# Swapping side chains on a minibinder for a Prevotella LexA domain protein

The target, a LexA DNA binding domain-containing protein from Prevotella sp. tf2-5, presents aromatic rings interspersed with lysines. A binder has to cover the rings while accommodating the positive charges beside them.

Target sequence: MSSFAINYSVDEKNDTFQDLMTRLTAKQKALLLALAHSEKDVQPTSGQFIRKYHLTSASAVQRSLSALQEKDIVTSNNGQYFIYDYFLYYWLKQQ

Starting design, a 93-residue minibinder: SKKREFEQLVFEYAKFGRKMIIKGPENMTEEERKEAEEILKKVLKGKEEMKNHPKYGKIAEMMEEILELLLKGEINAKEIDEKLEEVVKLFMQ

Modelled complex:
Amino acid sequence: MSSFAINYSVDEKNDTFQDLMTRLTAKQKALLLALAHSEKDVQPTSGQFIRKYHLTSASAVQRSLSALQEKDIVTSNNGQYFIYDYFLYYWLKQQ
Amino acid sequence: SKKREFEQLVFEYAKFGRKMIIKGPENMTEEERKEAEEILKKVLKGKEEMKNHPKYGKIAEMMEEILELLLKGEINAKEIDEKLEEVVKLFMQ
Repeated sequence: MSSFAINYSVDEKNDTFQDLMTRLTAKQKALLLALAHSEKDVQPTSGQFIRKYHLTSASAVQRSLSALQEKDIVTSNNGQYFIYDYFLYYWLKQQ
Repeated sequence: SKKREFEQLVFEYAKFGRKMIIKGPENMTEEERKEAEEILKKVLKGKEEMKNHPKYGKIAEMMEEILELLLKGEINAKEIDEKLEEVVKLFMQ
């Protein structure tokens, strides 16, 4: 009986994150995964970052950043970009 | 149940810790300090309740350590990030 309750909230988070990914565009998903696997002080519009993660262009990355910020998935501070929810960040790193 | 309550506490702790990583613990507001104190009170209760759990007792100790250092101003964002990752990794196993 207690085993049912133990995994409930963790499983809810995994389902929530999968649902979130289905609502993103391919470019938004690619950028989000790139952010999760990159160092914290990277500039996502830089040529180096774009080439490393096979993104399309600085302008496309900027539009995807803006969209992810509007959704409260990504936040910025001091010129750096962060995935706001740490469990989402950790989950994305495993993808 | 006490176990379910503890799991929700881990989520609450991680959300707060992430905020401190992003903005920097040196920029913690008075309201955020009070929030950290409330979370620490819950962590101490959870530590006693989970002391015999093979995993959650250790997680409670880790969360307590980070919150105490944070309230003392003795931990930076990088250190919080490293310790938070350890908590989340153990919790998700």

Every structure and every effect on binding here comes from computation, not experiment.

Binder helices 1 and 4 face a patch built around the target's helical residues Y86, F87 and Y90. All swaps are in the binder, and each variant is made from and compared with the current lead, initially the starting design.

## 1. Variant F11E

Binder F11, in helix 1, lies against target K13 and F87. Predicted direction of binding with F11E: upward, making this variant the current lead.

Glutamate keeps both neighbors, adding a salt bridge to target K13 and a hydrogen bond to target S9. Binder E85 also gains contact with target Y86. The carboxylate probably helps by pairing with a charge that phenylalanine could only lie beside.

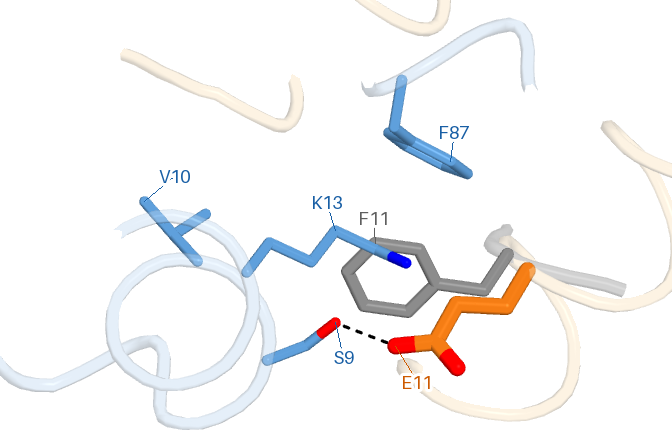
F11E near target S9, V10, K13 and F87, with the old side chain gray, the new one orange and target residues blue. The close-ups each come from a single predicted structure, whose polar contacts are dashed; the text goes by what most predictions agree on, which may be fewer bonds.

## 2. Variant K23T, M92V

Binder K23, in helix 1, grazes target N77, while M92, in helix 4, reaches target V10, F87 and Y90. With both swaps, predicted binding drops.

T23 still grazes N77, but V92 retains only V10. Binder contacts from E11 to target K13, and from I21 and D81 to target Y86, also thin out. Valine may be too short to reach the rings, though the pair does not isolate that effect.

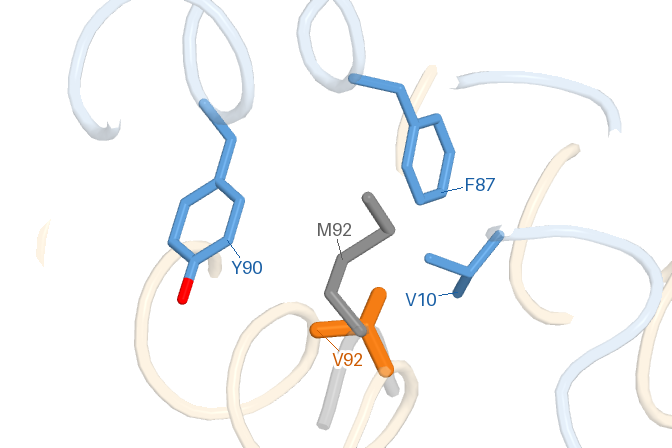
M92V beside target V10, F87 and Y90.

## 3. Variant K89E

Binder K89, in helix 4, rests against target Y90. After K89E, the complex is expected to form less readily.

Glutamate still touches the ring, but binder D81 loses its backbone hydrogen bond with target Y86. Lysine's longer, positive side chain may suit an aromatic face better, or a new acid near binder E85 may unsettle the helix.

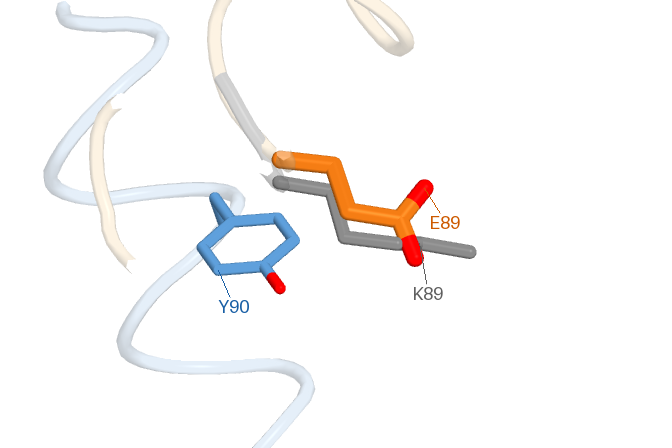
K89E beside target Y90.

## 4. Variant R4L

Binder R4, early in helix 1, forms a salt bridge with target E12 in the current lead. With R4L, modelled association is disfavored.

Leucine only skims target residues A5 through Y8, and binder I21 loses contact with target Y86. Such light contact probably cannot replace the charge pair.

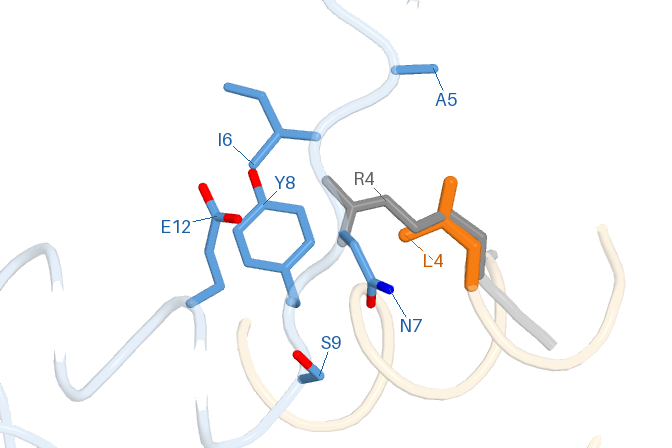
R4L near target residues A5 through S9 and E12.

## 5. Variant K23S, D81E

Binder K23 brushes target N77. D81, in helix 4, forms a salt bridge with target K40 and hydrogen bonds with target Y86. By the model's reckoning, this variant binds about as well as the current lead, which stays.

S23 remains marginal. E81 keeps the salt bridge but touches Y86 without hydrogen bonding, and binder I21 loses that tyrosine. The contacts do not explain why these losses cost so little.

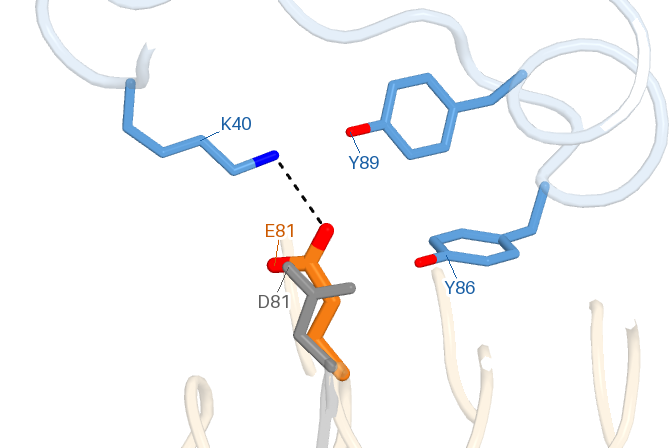
D81E beside target K40, Y86 and Y89.

## 6. Variant R18Q, E79Q

Binder R18, in helix 1, hydrogen bonds to the backbone of target I83 and leans on Y86, with its charge close to target K40. Binder E79, in helix 4, has no lasting target contact. Predicted direction of binding: sharply upward, and this variant becomes the current lead.

Q18 preserves the hydrogen bond and ring contact, while Q79 stays clear of the target. Binder E11 lies less closely against target K13. Relief of repulsion from K40 is a plausible reason for the gain, but the two swaps are not separated.

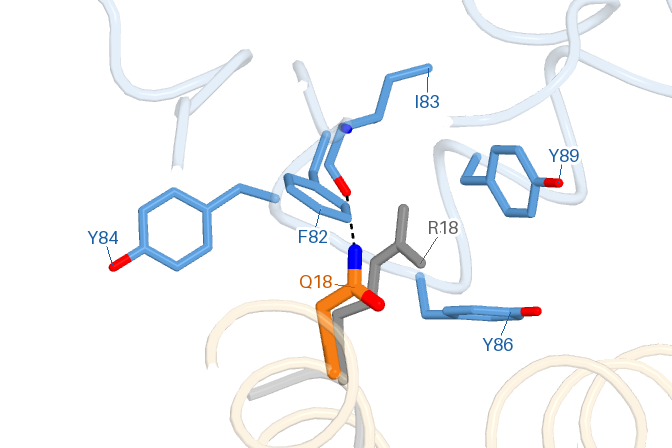
R18Q among target F82, I83, Y84, Y86 and Y89.

## 7. Variant Q18R, K89E

Binder Q18 engages the target's I83 backbone and Y86 ring, and K89 touches target Y90. Given these swaps, computed binding falls steeply.

Both replacements keep those contacts, while binder E7 loses target S9. K89E was already unfavorable alone, so arginine cannot take all the blame. Still, the larger drop, with Q79 retained, fits the idea that positive charge at position 18 is unwelcome.

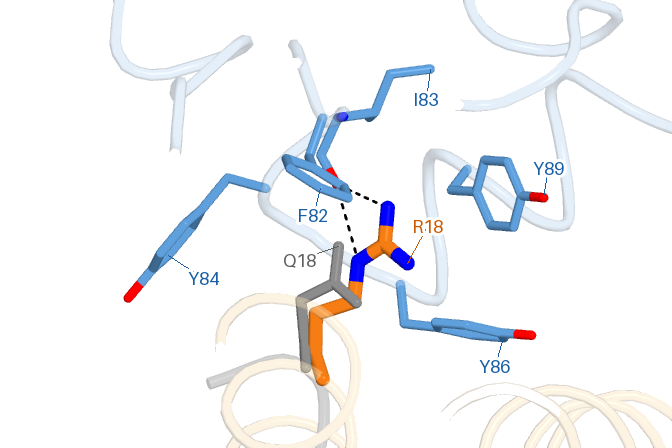
Q18R among target F82, I83, Y84, Y86 and Y89.

## 8. Variant V88I

Binder V88, in helix 4, nestles among target Y86, F87 and Y90. With V88I, the complex is predicted to form about as readily, so the swap is not kept.

Isoleucine meets the same rings. Binder K3 and E11 gain hydrogen bonds to the target's I6 backbone and S9, respectively, while binder I22 eases away from target N77. The site seems to have room for another methylene without rewarding it.

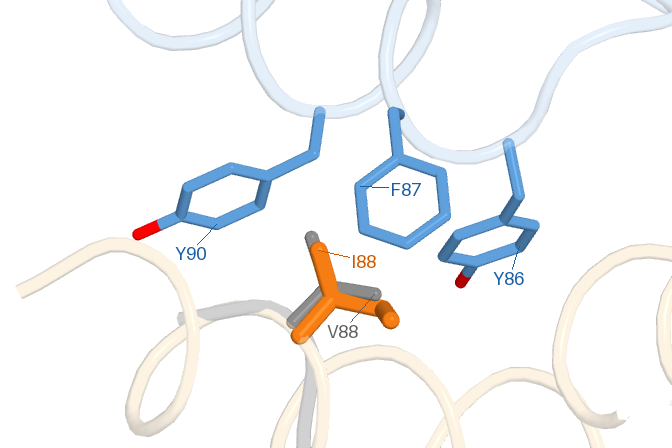
V88I against target Y86, F87 and Y90.

## 9. Variant Q8F

Binder Q8, in helix 1, touches Y8 in a target loop. With Q8F, modelled association is on par with the current lead.

Phenylalanine touches the same tyrosine and gains no other partner. This loop contact may be too exposed for a ring to add much.

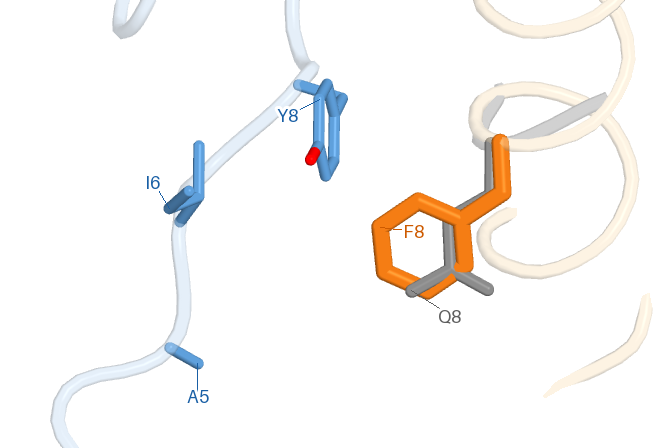
Q8F near target A5, I6 and Y8.

## 10. Variant R4L

In the current lead, binder R4 only grazes target A5. The model rates the R4L variant an equally good binder.

Leucine brushes target Y8, while binder E7 loses target S9 and binder M92 loses target Y90. Unlike in variant 4, arginine has no salt bridge to give up, which may explain the different result.

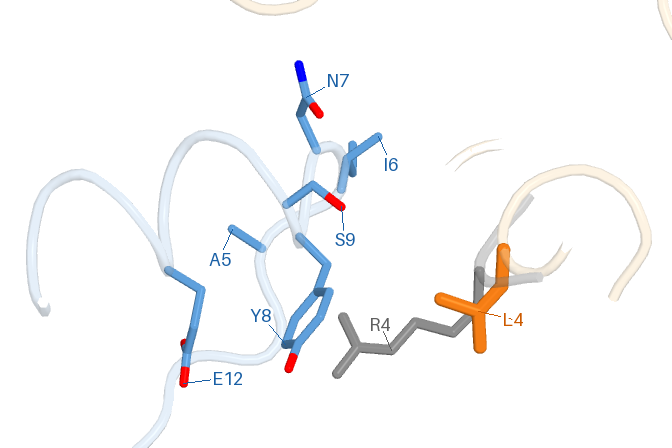
R4L near target residues A5 through S9 and E12.

## 11. Variant R4A, L84I

Binder R4 skims target A5, and L84, in helix 4, lies against target Y86. Predicted change in binding: essentially none.

A4 makes no lasting contact, I84 keeps the tyrosine, and binder E7 loses target S9. Either hydrophobic isomer appears adequate at position 84, although opposing effects could cancel.

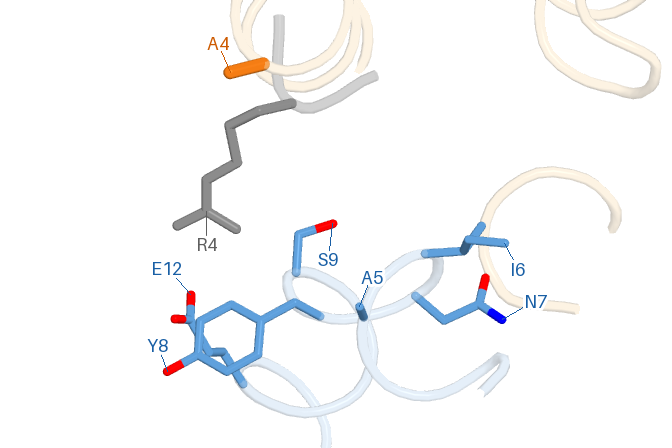
R4A near target residues A5 through S9 and E12.

## 12. Variant F91L

Binder F91, in helix 4, spans target V10, K13 and F87. Given F91L, predicted binding stays level.

Leucine retains only F87, and binder E7 again loses target S9. Covering F87 may be this position's main contribution.

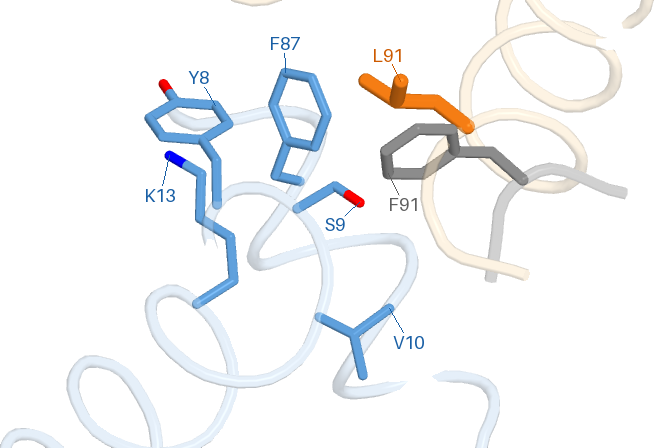
F91L near target Y8, S9, V10, K13 and F87.

## 13. Variant E11H

Binder E11 forms a salt bridge with target K13. After E11H, the complex is expected to form about as readily.

Histidine hydrogen bonds to K13 and touches target Y8 and F87, while binder E7 loses target S9. Together with F11E, this suggests that the lysine wants a polar partner, which need not be an acid.

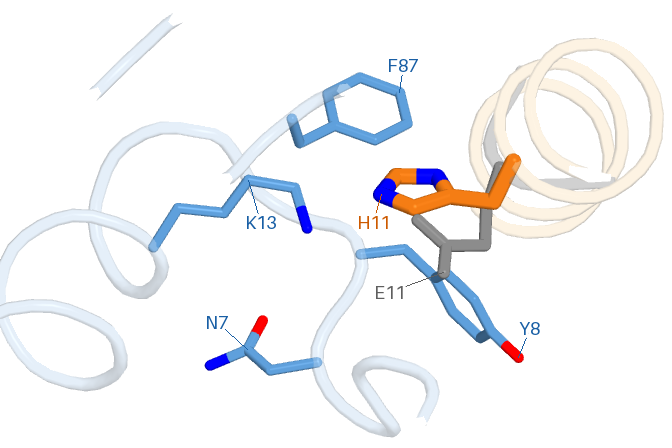
E11H near target N7, Y8, K13 and F87.

## 14. Variant I80L

Binder I80, in helix 4, has no lasting target contact. With I80L, computed association matches the current lead.

Leucine also stays out of reach, so this conservative swap probably leaves the interface undisturbed.

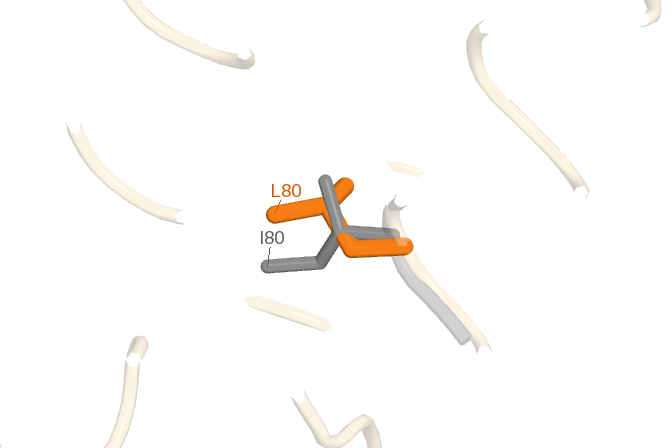
I80L, with no target residue close enough to be drawn.

## 15. Variant Q8L

Binder Q8 lies against target Y8. By the model's reckoning, the Q8L variant binds about as well as the current lead.

Leucine keeps that contact, and binder E7 loses target S9. Amide, aromatic and aliphatic side chains all fare alike here, suggesting an undemanding position.

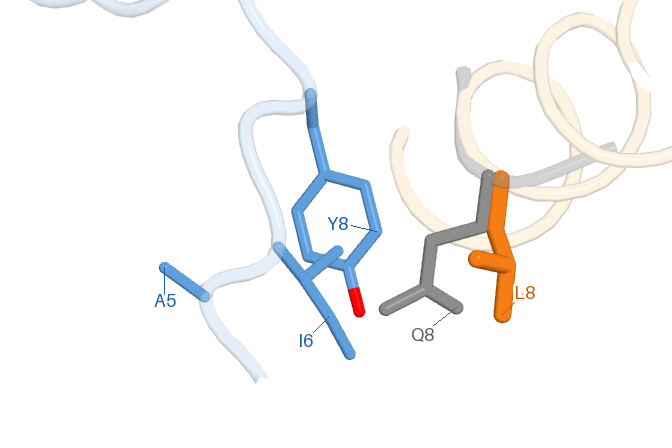
Q8L near target A5, I6 and Y8.

## 16. Variant E7K

Binder E7, in helix 1, touches target S9. Predicted shift in binding with E7K: none of note.

Lysine finds no steady partner, and binder I22 eases away from target N77. The S9 contact, also lost in several other level variants, appears dispensable.

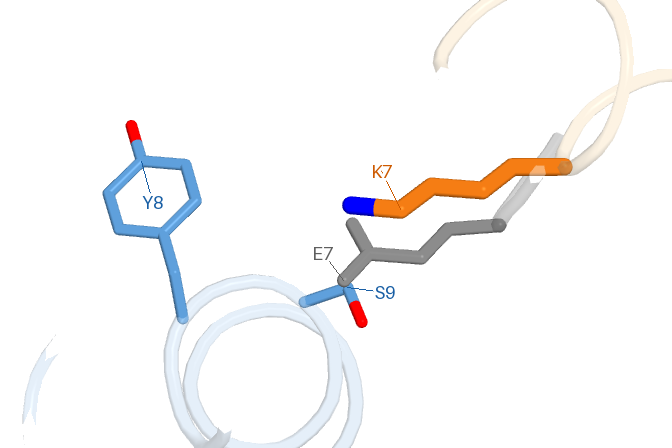
E7K near target Y8 and S9.

## 17. Variant R4L, D81E

Binder R4 grazes target A5, while D81 pairs with target K40 and hydrogen bonds with Y86. Given both swaps, predicted binding declines.

L4 has no lasting contact. E81 keeps the salt bridge but loses the hydrogen bonds, and binder I21 and E7 lose target Y86 and S9, respectively. R4L alone is neutral on this lead, which points toward the longer acid fitting less well. Since variant 5 tolerates it, any penalty seems to depend on context.

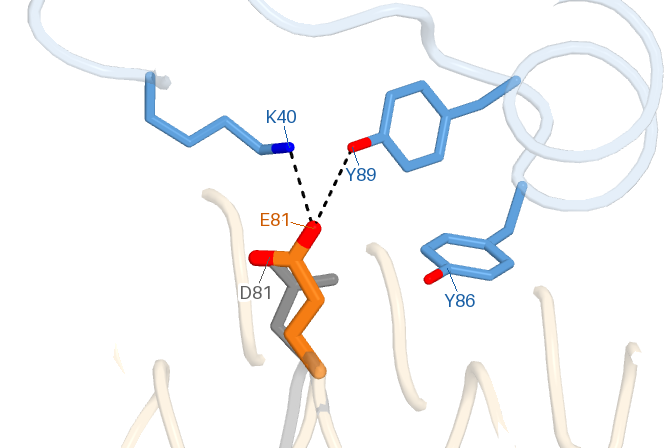
D81E beside target K40, Y86 and Y89.

## 18. Variant K23T

Binder K23 brushes target N77. With K23T, the complex is predicted to form about as readily, and the current lead stands.

Threonine makes the same slight contact. Although the background differs, this suggests that M92V accounts for the loss in variant 2.

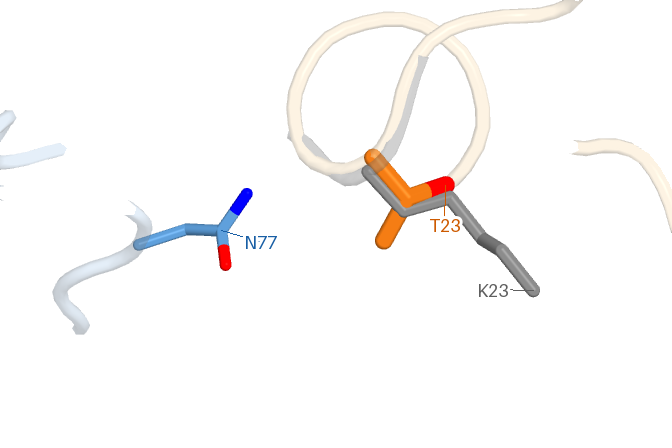
K23T near target N77.

## What this target wants

The best design overall is variant 6, carrying F11E, R18Q and E79Q. It is predicted to bind far better than the starting design, with a confidently modelled interface.

Final sequence: SKKREFEQLVEEYAKFGQKMIIKGPENMTEEERKEAEEILKKVLKGKEEMKNHPKYGKIAEMMEEILELLLKGEINAKQIDEKLEEVVKLFMQ

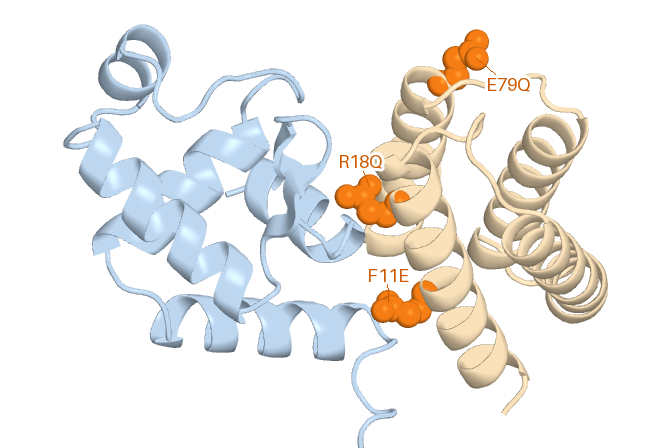
The final complex, with the target pale blue, the binder pale orange and side chains that differ from the start as orange spheres.

The predictions favor hydrophobic cover over target Y86, F87 and Y90, supplied by binder A14, I21, L84, V88, F91 and M92. Modest swaps at 84, 88 and 91 are tolerated, while 92 appears to need a long side chain.

Around that patch, they favor polar partners for the target's lysines: glutamate or histidine at binder position 11 for K13, and an acid at 81 for K40, with aspartate safer because it also hydrogen bonds to Y86. Position 18 appears best as a neutral hydrogen bonder to the target's I83 backbone. Binder E85, paired with target K93, and I22, against target N77 and F82, also contribute contacts but are never swapped.

The predictions argue against glutamate at binder position 89 and, from paired swaps only, arginine at 18 and valine at 92. The swaps tried at 7, 8, 23 and 80 offer no predicted gain, and arginine at 4 seems to matter only when it reaches target E12.